User: The target is a DUF4123 domain-containing protein from Rahnella.

Target sequence: MMNQLISHPECGGFALVDGLQYERHFGEEIKTEKGIVAPLFDSGPDSRIQFAGPWLFSLNTTIEYREKLQQLECIYPSVSWFLSCWTMENVVNHFKPFLNLQLPDGRGALFRFYDPRILKDIELLLAEKDYEELIAGIECWFLTLNGETYDIKSKGKYFWD

Starting minibinder: MSEEDREFYEYFRRFSEGDEPGAPSVPEYTTSERIRLALFPYEELADLSELLEALRSLRRRRR

Binding changes, like the structures, come from computational predictions rather than lab measurements.

The first candidate is Y42L. The binder's loop residue Tyr42 hydrogen-bonds to the target's Asp46, Asn100 and Gly108 backbone, and packs from Pro45 across to Leu110. What outcome would you anticipate?

Advisor: A large predicted decline. No reliable bound arrangement emerges. Leucine lacks both ring and hydroxyl, so it probably cannot anchor this loop.

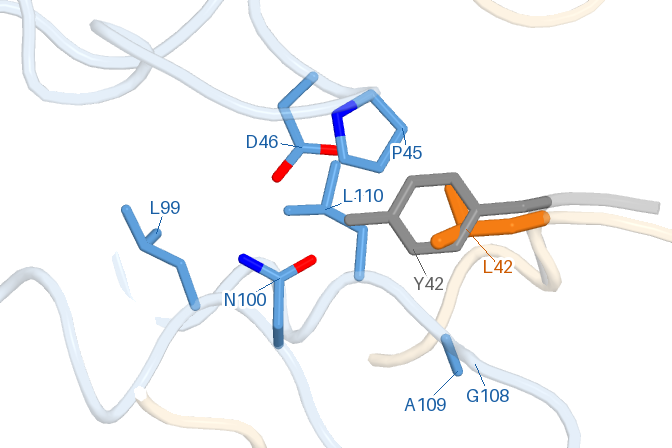
Y42L near the target's Asp46, Asn100 and Leu110, with the old side chain gray, the new one orange and target residues blue. Each close-up shows one of several predicted models, with close polar atoms joined by dashes; the text counts only contacts that most of the models share.

User: In the same binder loop, Glu43 grazes the target's Arg107, and Ala46 grazes Leu103 and Arg107. Does E43Q+A46V weaken predicted binding?

Advisor: Yes, it does, although Val46 now packs against Leu103. Removing a negative charge near Arg107 may hurt, but the mutations are not separated.

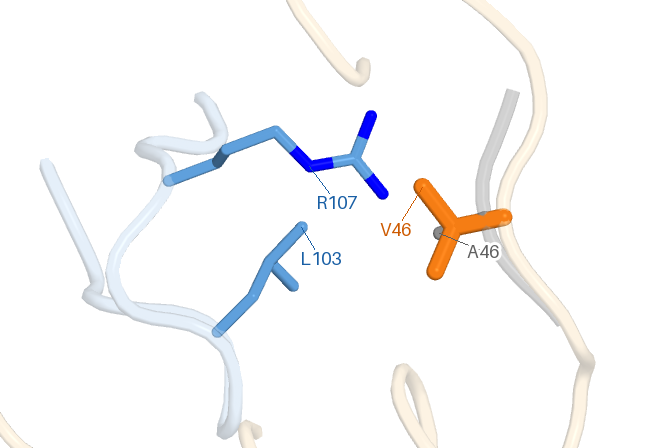
A46V with the target's Leu103 and Arg107.

User: Ala38, in the binder's second helix, pairs backbones with the target's Arg112 and touches Ile118. True or false: A38S and the best design so far should bind about equally.

Advisor: True, about equally in the prediction. Serine keeps both contacts, probably because it is nearly as small.

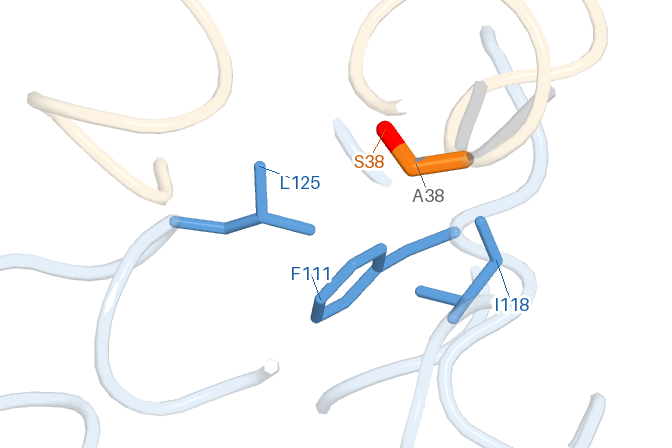
A38S with the target's Phe111, Ile118 and Leu125.

User: The binder's loop residue Glu44 hydrogen-bonds through its backbone to the target's Arg107. True or false: E44G boosts predicted affinity.

Advisor: True, predicted affinity goes up, and E44G is kept. Gly44 hardly meets Arg107, but the backbones of the binder's Glu43 and Leu45 now bond to it. Glycine's flexibility may let the loop settle. The binder's Tyr29 also gains a hydrogen bond to the target's Arg117.

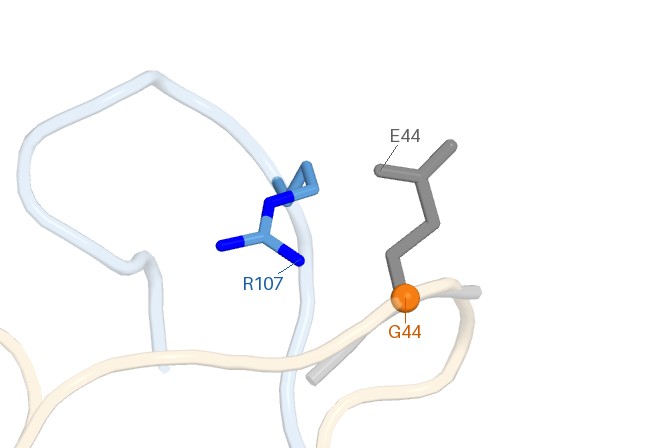
E44G with the target's Arg107.

User: Besides Leu45's backbone bond, the binder's loop residue Leu58 packs against the target's Phe98, Leu101, Phe111 and Asp130. Would L45Y+L58M make the binder better?

Advisor: Probably not; it looks unchanged and is set aside. Tyr45 keeps the backbone bond, and Met58 keeps the packing while also reaching the target's Leu126. Another flexible hydrophobic side chain seems to suit this patch.

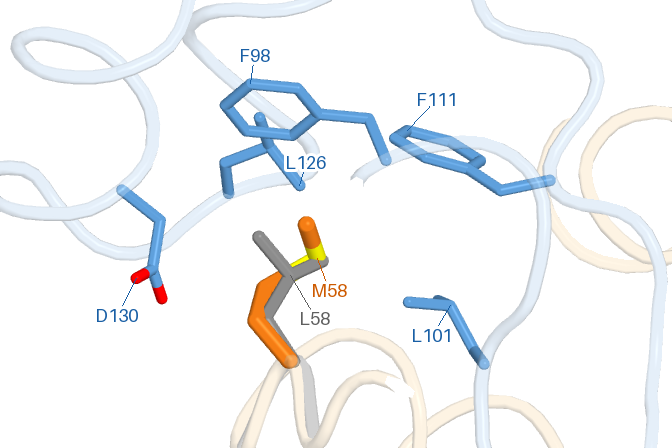
L58M with the target's Phe98, Leu101, Phe111 and Leu126.

User: Tyr9, in the binder's first helix, lies against the target's Leu20, Ile49 and Phe51. What would you anticipate from Y9F?

Advisor: Essentially no predicted change. Phe9 touches the same residues, suggesting that this greasy surface has little use for the hydroxyl.

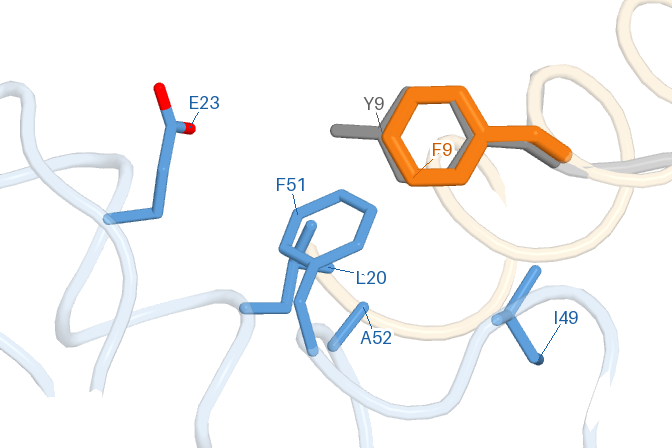
Y9F with the target's Leu20, Ile49 and Phe51.

User: Along that helix, Phe15 rests on the target's Arg112. Does F15H weaken predicted binding?

Advisor: No, it strengthens it, and F15H joins E44G. His15 only brushes Arg112, so the contacts do not explain the gain.

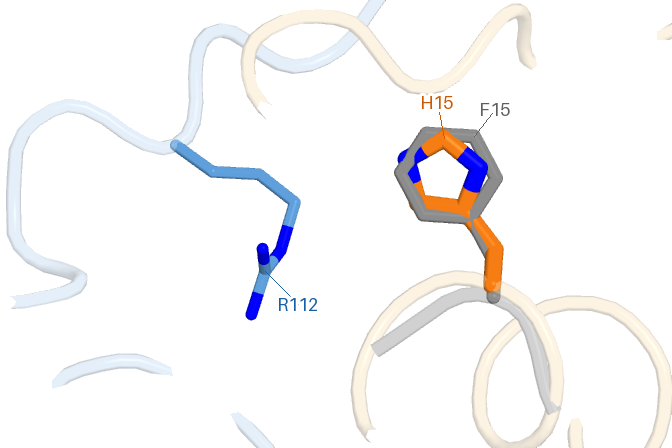
F15H with the target's Arg112.

User: The binder's Arg13, also in that helix, touches the target's Leu20, while Tyr42 bridges the target's Asp46 and Asn100. True or false: R13L+Y42S and the best design so far should bind about equally.

Advisor: False; the variant is predicted to bind far worse. Leu13 finds no stable contact, and Ser42 holds only the target's Gly108. The binder's Asp5 also loses its salt bridge to the target's Arg48. Given Y42L, losing tyrosine is the likelier cause, though neither mutation is isolated.

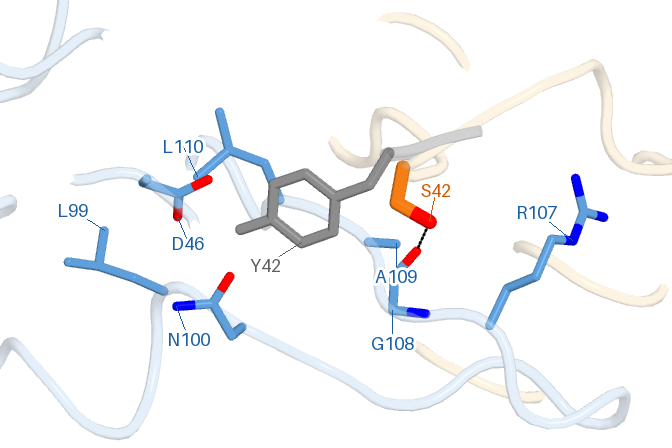
Y42S with the target's Asp46, Asn100 and Gly108.

User: The binder's Leu45 bonds through its backbone to the target's Arg107. True or false: L45V boosts predicted affinity.

Advisor: False; predicted affinity stays level. Valine keeps the bond, as tyrosine does, so the side chain seems secondary here.

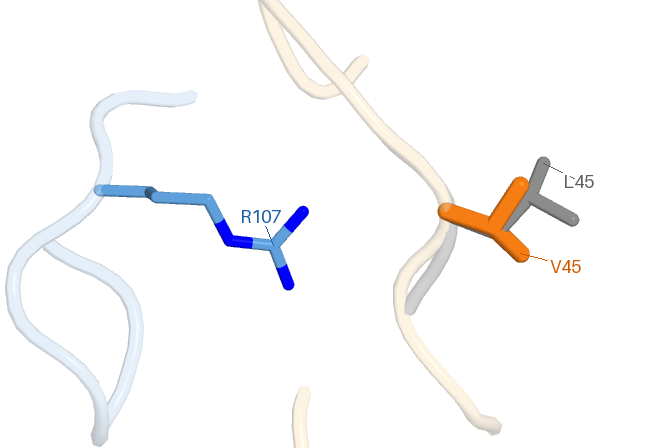
L45V with the target's Arg107.

User: Phe40, on the binder's strand, packs and pairs backbones with the target's Leu110. The binder's Ala46 skims the target's Leu103 and Arg107. Would F40M+A46R make the binder better?

Advisor: Probably not; it looks worse. Met40 preserves the Leu110 contacts, while Arg46 has no lasting partner. A positive charge near Arg107 may be unwelcome, but either mutation could be responsible.

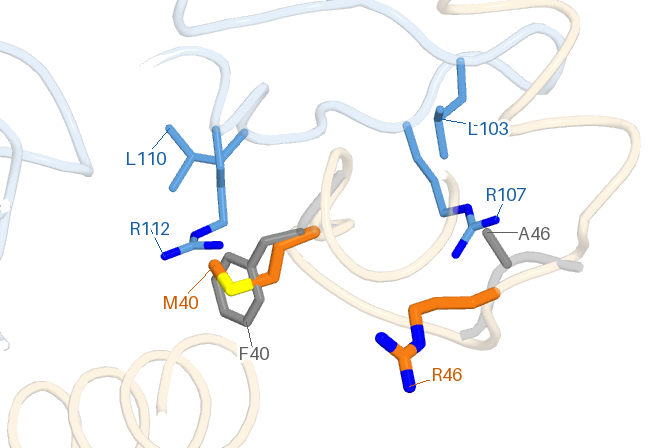
F40M+A46R with the target's Leu103, Arg107 and Leu110.

User: The binder's Ala38 sits against the target's Ile118 and bonds to the Arg112 backbone. What would you anticipate from A38F?

Advisor: A large predicted decline, even though Phe38 keeps those contacts and reaches the target's Leu125. Since serine is tolerated, the ring is probably too bulky for close seating.

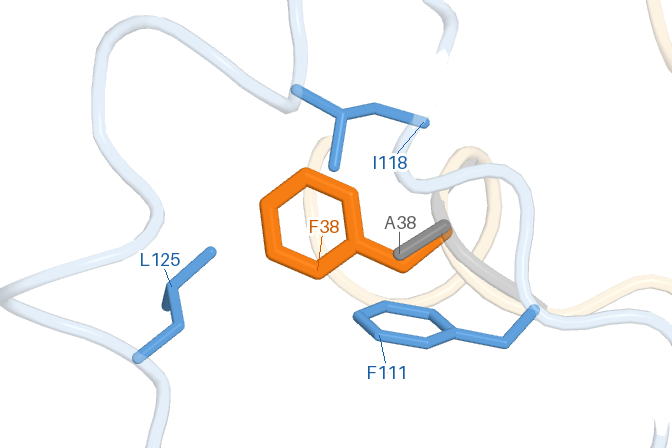
A38F with the target's Phe111, Ile118 and Leu125.

User: The binder's Arg13 touches the target's Leu20. Arg61, in the binder's tail, pairs backbones with the target's Asn100 and packs on it and Gly108. Does R13L+R61L weaken predicted binding?

Advisor: Yes, it does. The leucines retain those contacts, and Leu61 adds the target's Gln102, but the binder's Glu17 loses a backbone bond to the target's Arg117. Losing these positive charges may matter, though the cause is unclear.

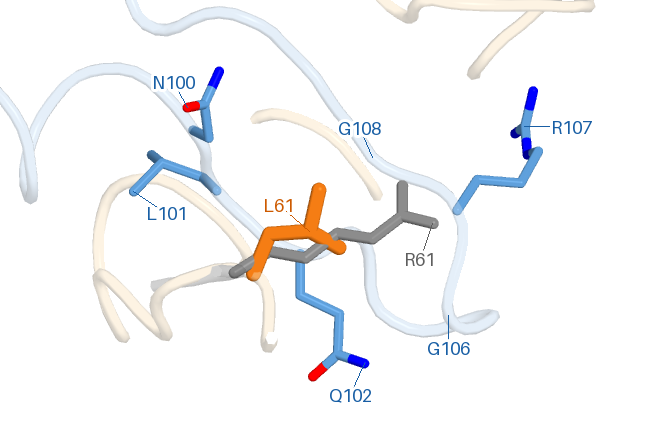
R61L with the target's Asn100, Gln102 and Gly108.

User: The binder's strand residue Pro41 lightly touches the target's Leu103 and Arg107 through Ala109, and Tyr42 bonds to the target's Asp46 and Asn100. True or false: P41Q+Y42T and the best design so far should bind about equally.

Advisor: False; the variant is predicted to bind worse. Gln41 remains peripheral, Thr42 scarcely reaches the target's Gly108, and the binder's Leu45 loses its Arg107 bond. Threonine is probably too short to replace tyrosine, though P41Q may contribute.

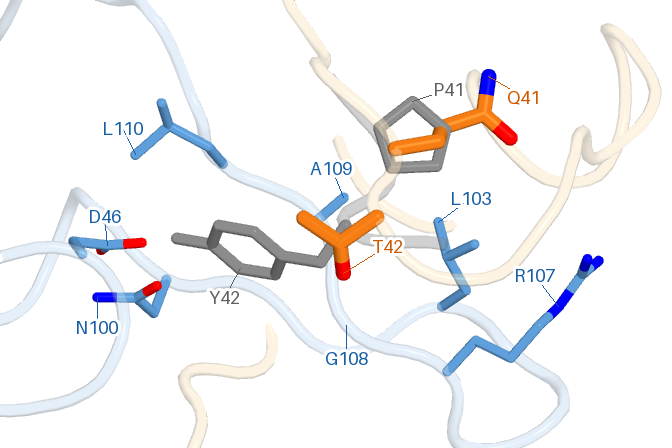
P41Q+Y42T with the target's Asp46, Asn100, Leu103 and Gly108.

User: Phe8, in the binder's first helix, packs on the target's Arg48 and Ile49. Leu37, in the second, covers the target's Arg117 and Ile118 and bonds through its backbone to Arg112. True or false: F8L+L37G boosts predicted affinity.

Advisor: False; predicted affinity drops sharply. Leu8 keeps its partners, but Gly37 loses the bond and nearly all the packing, and the binder's Val26 loses the target's Pro77 and Asn146. Glycine may leave a gap and loosen the helix, though its effect is not isolated.

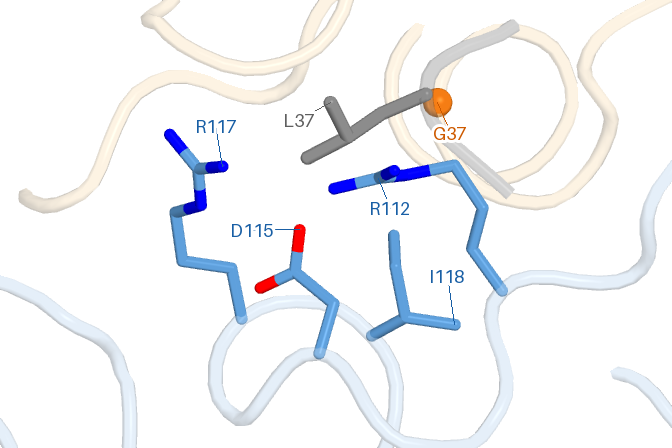
L37G with the target's Arg112, Arg117 and Ile118.

User: Arg34, in the binder's second helix, forms a salt bridge with the target's Asp121 but lies near the positive Lys120. Would R34L make the binder better?

Advisor: Probably not; it looks unchanged. Leu34 packs against the target's Ile118, Asp121 and Leu125. New packing and reduced repulsion plausibly offset the lost salt bridge.

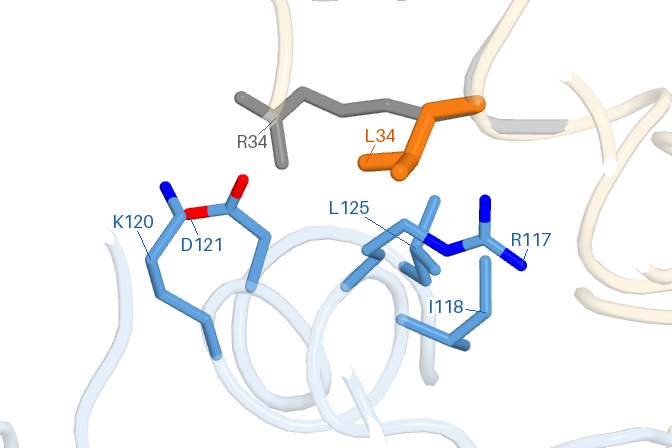
R34L with the target's Ile118, Lys120, Asp121 and Leu125.

User: Ser16, in the binder's first helix, hydrogen-bonds to the target's Arg112 and, through its backbone, Arg117. The binder's Phe40 lies against the target's Leu110. What would you anticipate from S16Q+F40M?

Advisor: A predicted improvement, and both are kept. Gln16 retains the bonds and adds packing on the target's Leu20 and Arg112, while Met40 holds Leu110. The binder's Phe12 gains the target's Phe41, and its Glu17 trades a bond to Arg117 for one to the target's Gln21. Glutamine's reach may help, but the credit belongs to the pair.

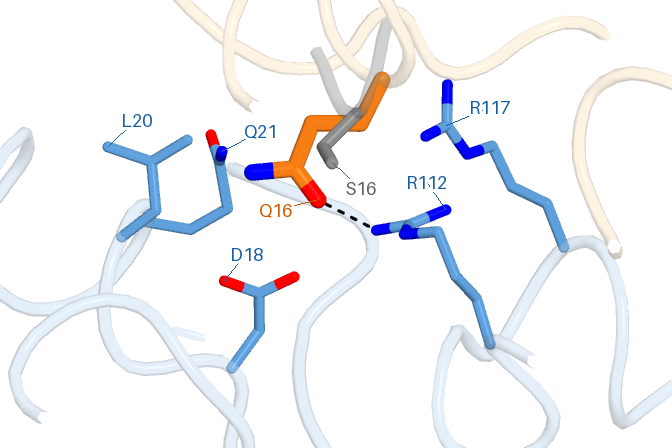
S16Q with the target's Leu20, Gln21, Arg112 and Arg117.

User: The binder's Tyr9 now covers the target's Leu20, Ile49, Phe51 and Ala52, and Tyr42 still bonds to the target's Asp46 and Asn100. Does Y9L+Y42L weaken predicted binding?

Advisor: Yes, it does. Leu9 loses Leu20 and Ala52, and Leu42 contacts only the target's Gly108 and Ala109. Y42L alone already hurts the starting design, so it probably contributes, leaving Y9L's share unknown.

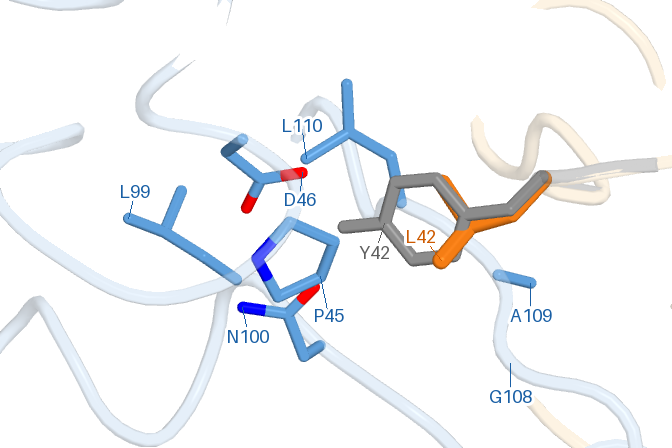
Y42L with the target's Asp46, Asn100, Gly108 and Ala109.

User: Which design is best overall, and what does this target want?

Advisor: The best combines F15H+S16Q+F40M+E44G and is predicted to bind far better than the start, with a confidently modelled interface.

Final sequence: MSEEDREFYEYFRRHQEGDEPGAPSVPEYTTSERIRLALMPYEGLADLSELLEALRSLRRRRR

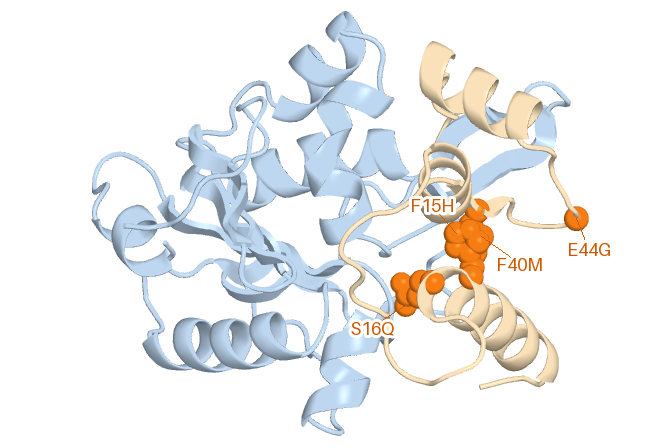
The final complex, with the target pale blue, the binder pale orange and side chains that differ from the start as orange spheres.

The predictions favor tyrosine at binder position 42, reaching the target's Asp46 and Asn100; every candidate replacing it fares worse. Nearby, the binder's backbone pairs with the target's Gly108, Leu110 and Arg112. Position 38 needs a small side chain, and glycine at 44 suits the loop around the target's Arg107.

The modelled hydrophobic contacts include binder aromatics at 8, 9 and 12 around the target's Ile49, Leu37 on its Ile118, and leucine or methionine at 58 on its Phe98 and Phe111. Histidine is favored at 15, as is Gln16 together with Met40, while 34 and 45 tolerate change.

The predictions argue against bulk at 38 and losing Tyr42. On weaker evidence from paired mutations, they also discourage glycine at 37, larger residues at 46, and replacing Arg13 and Arg61 with leucine.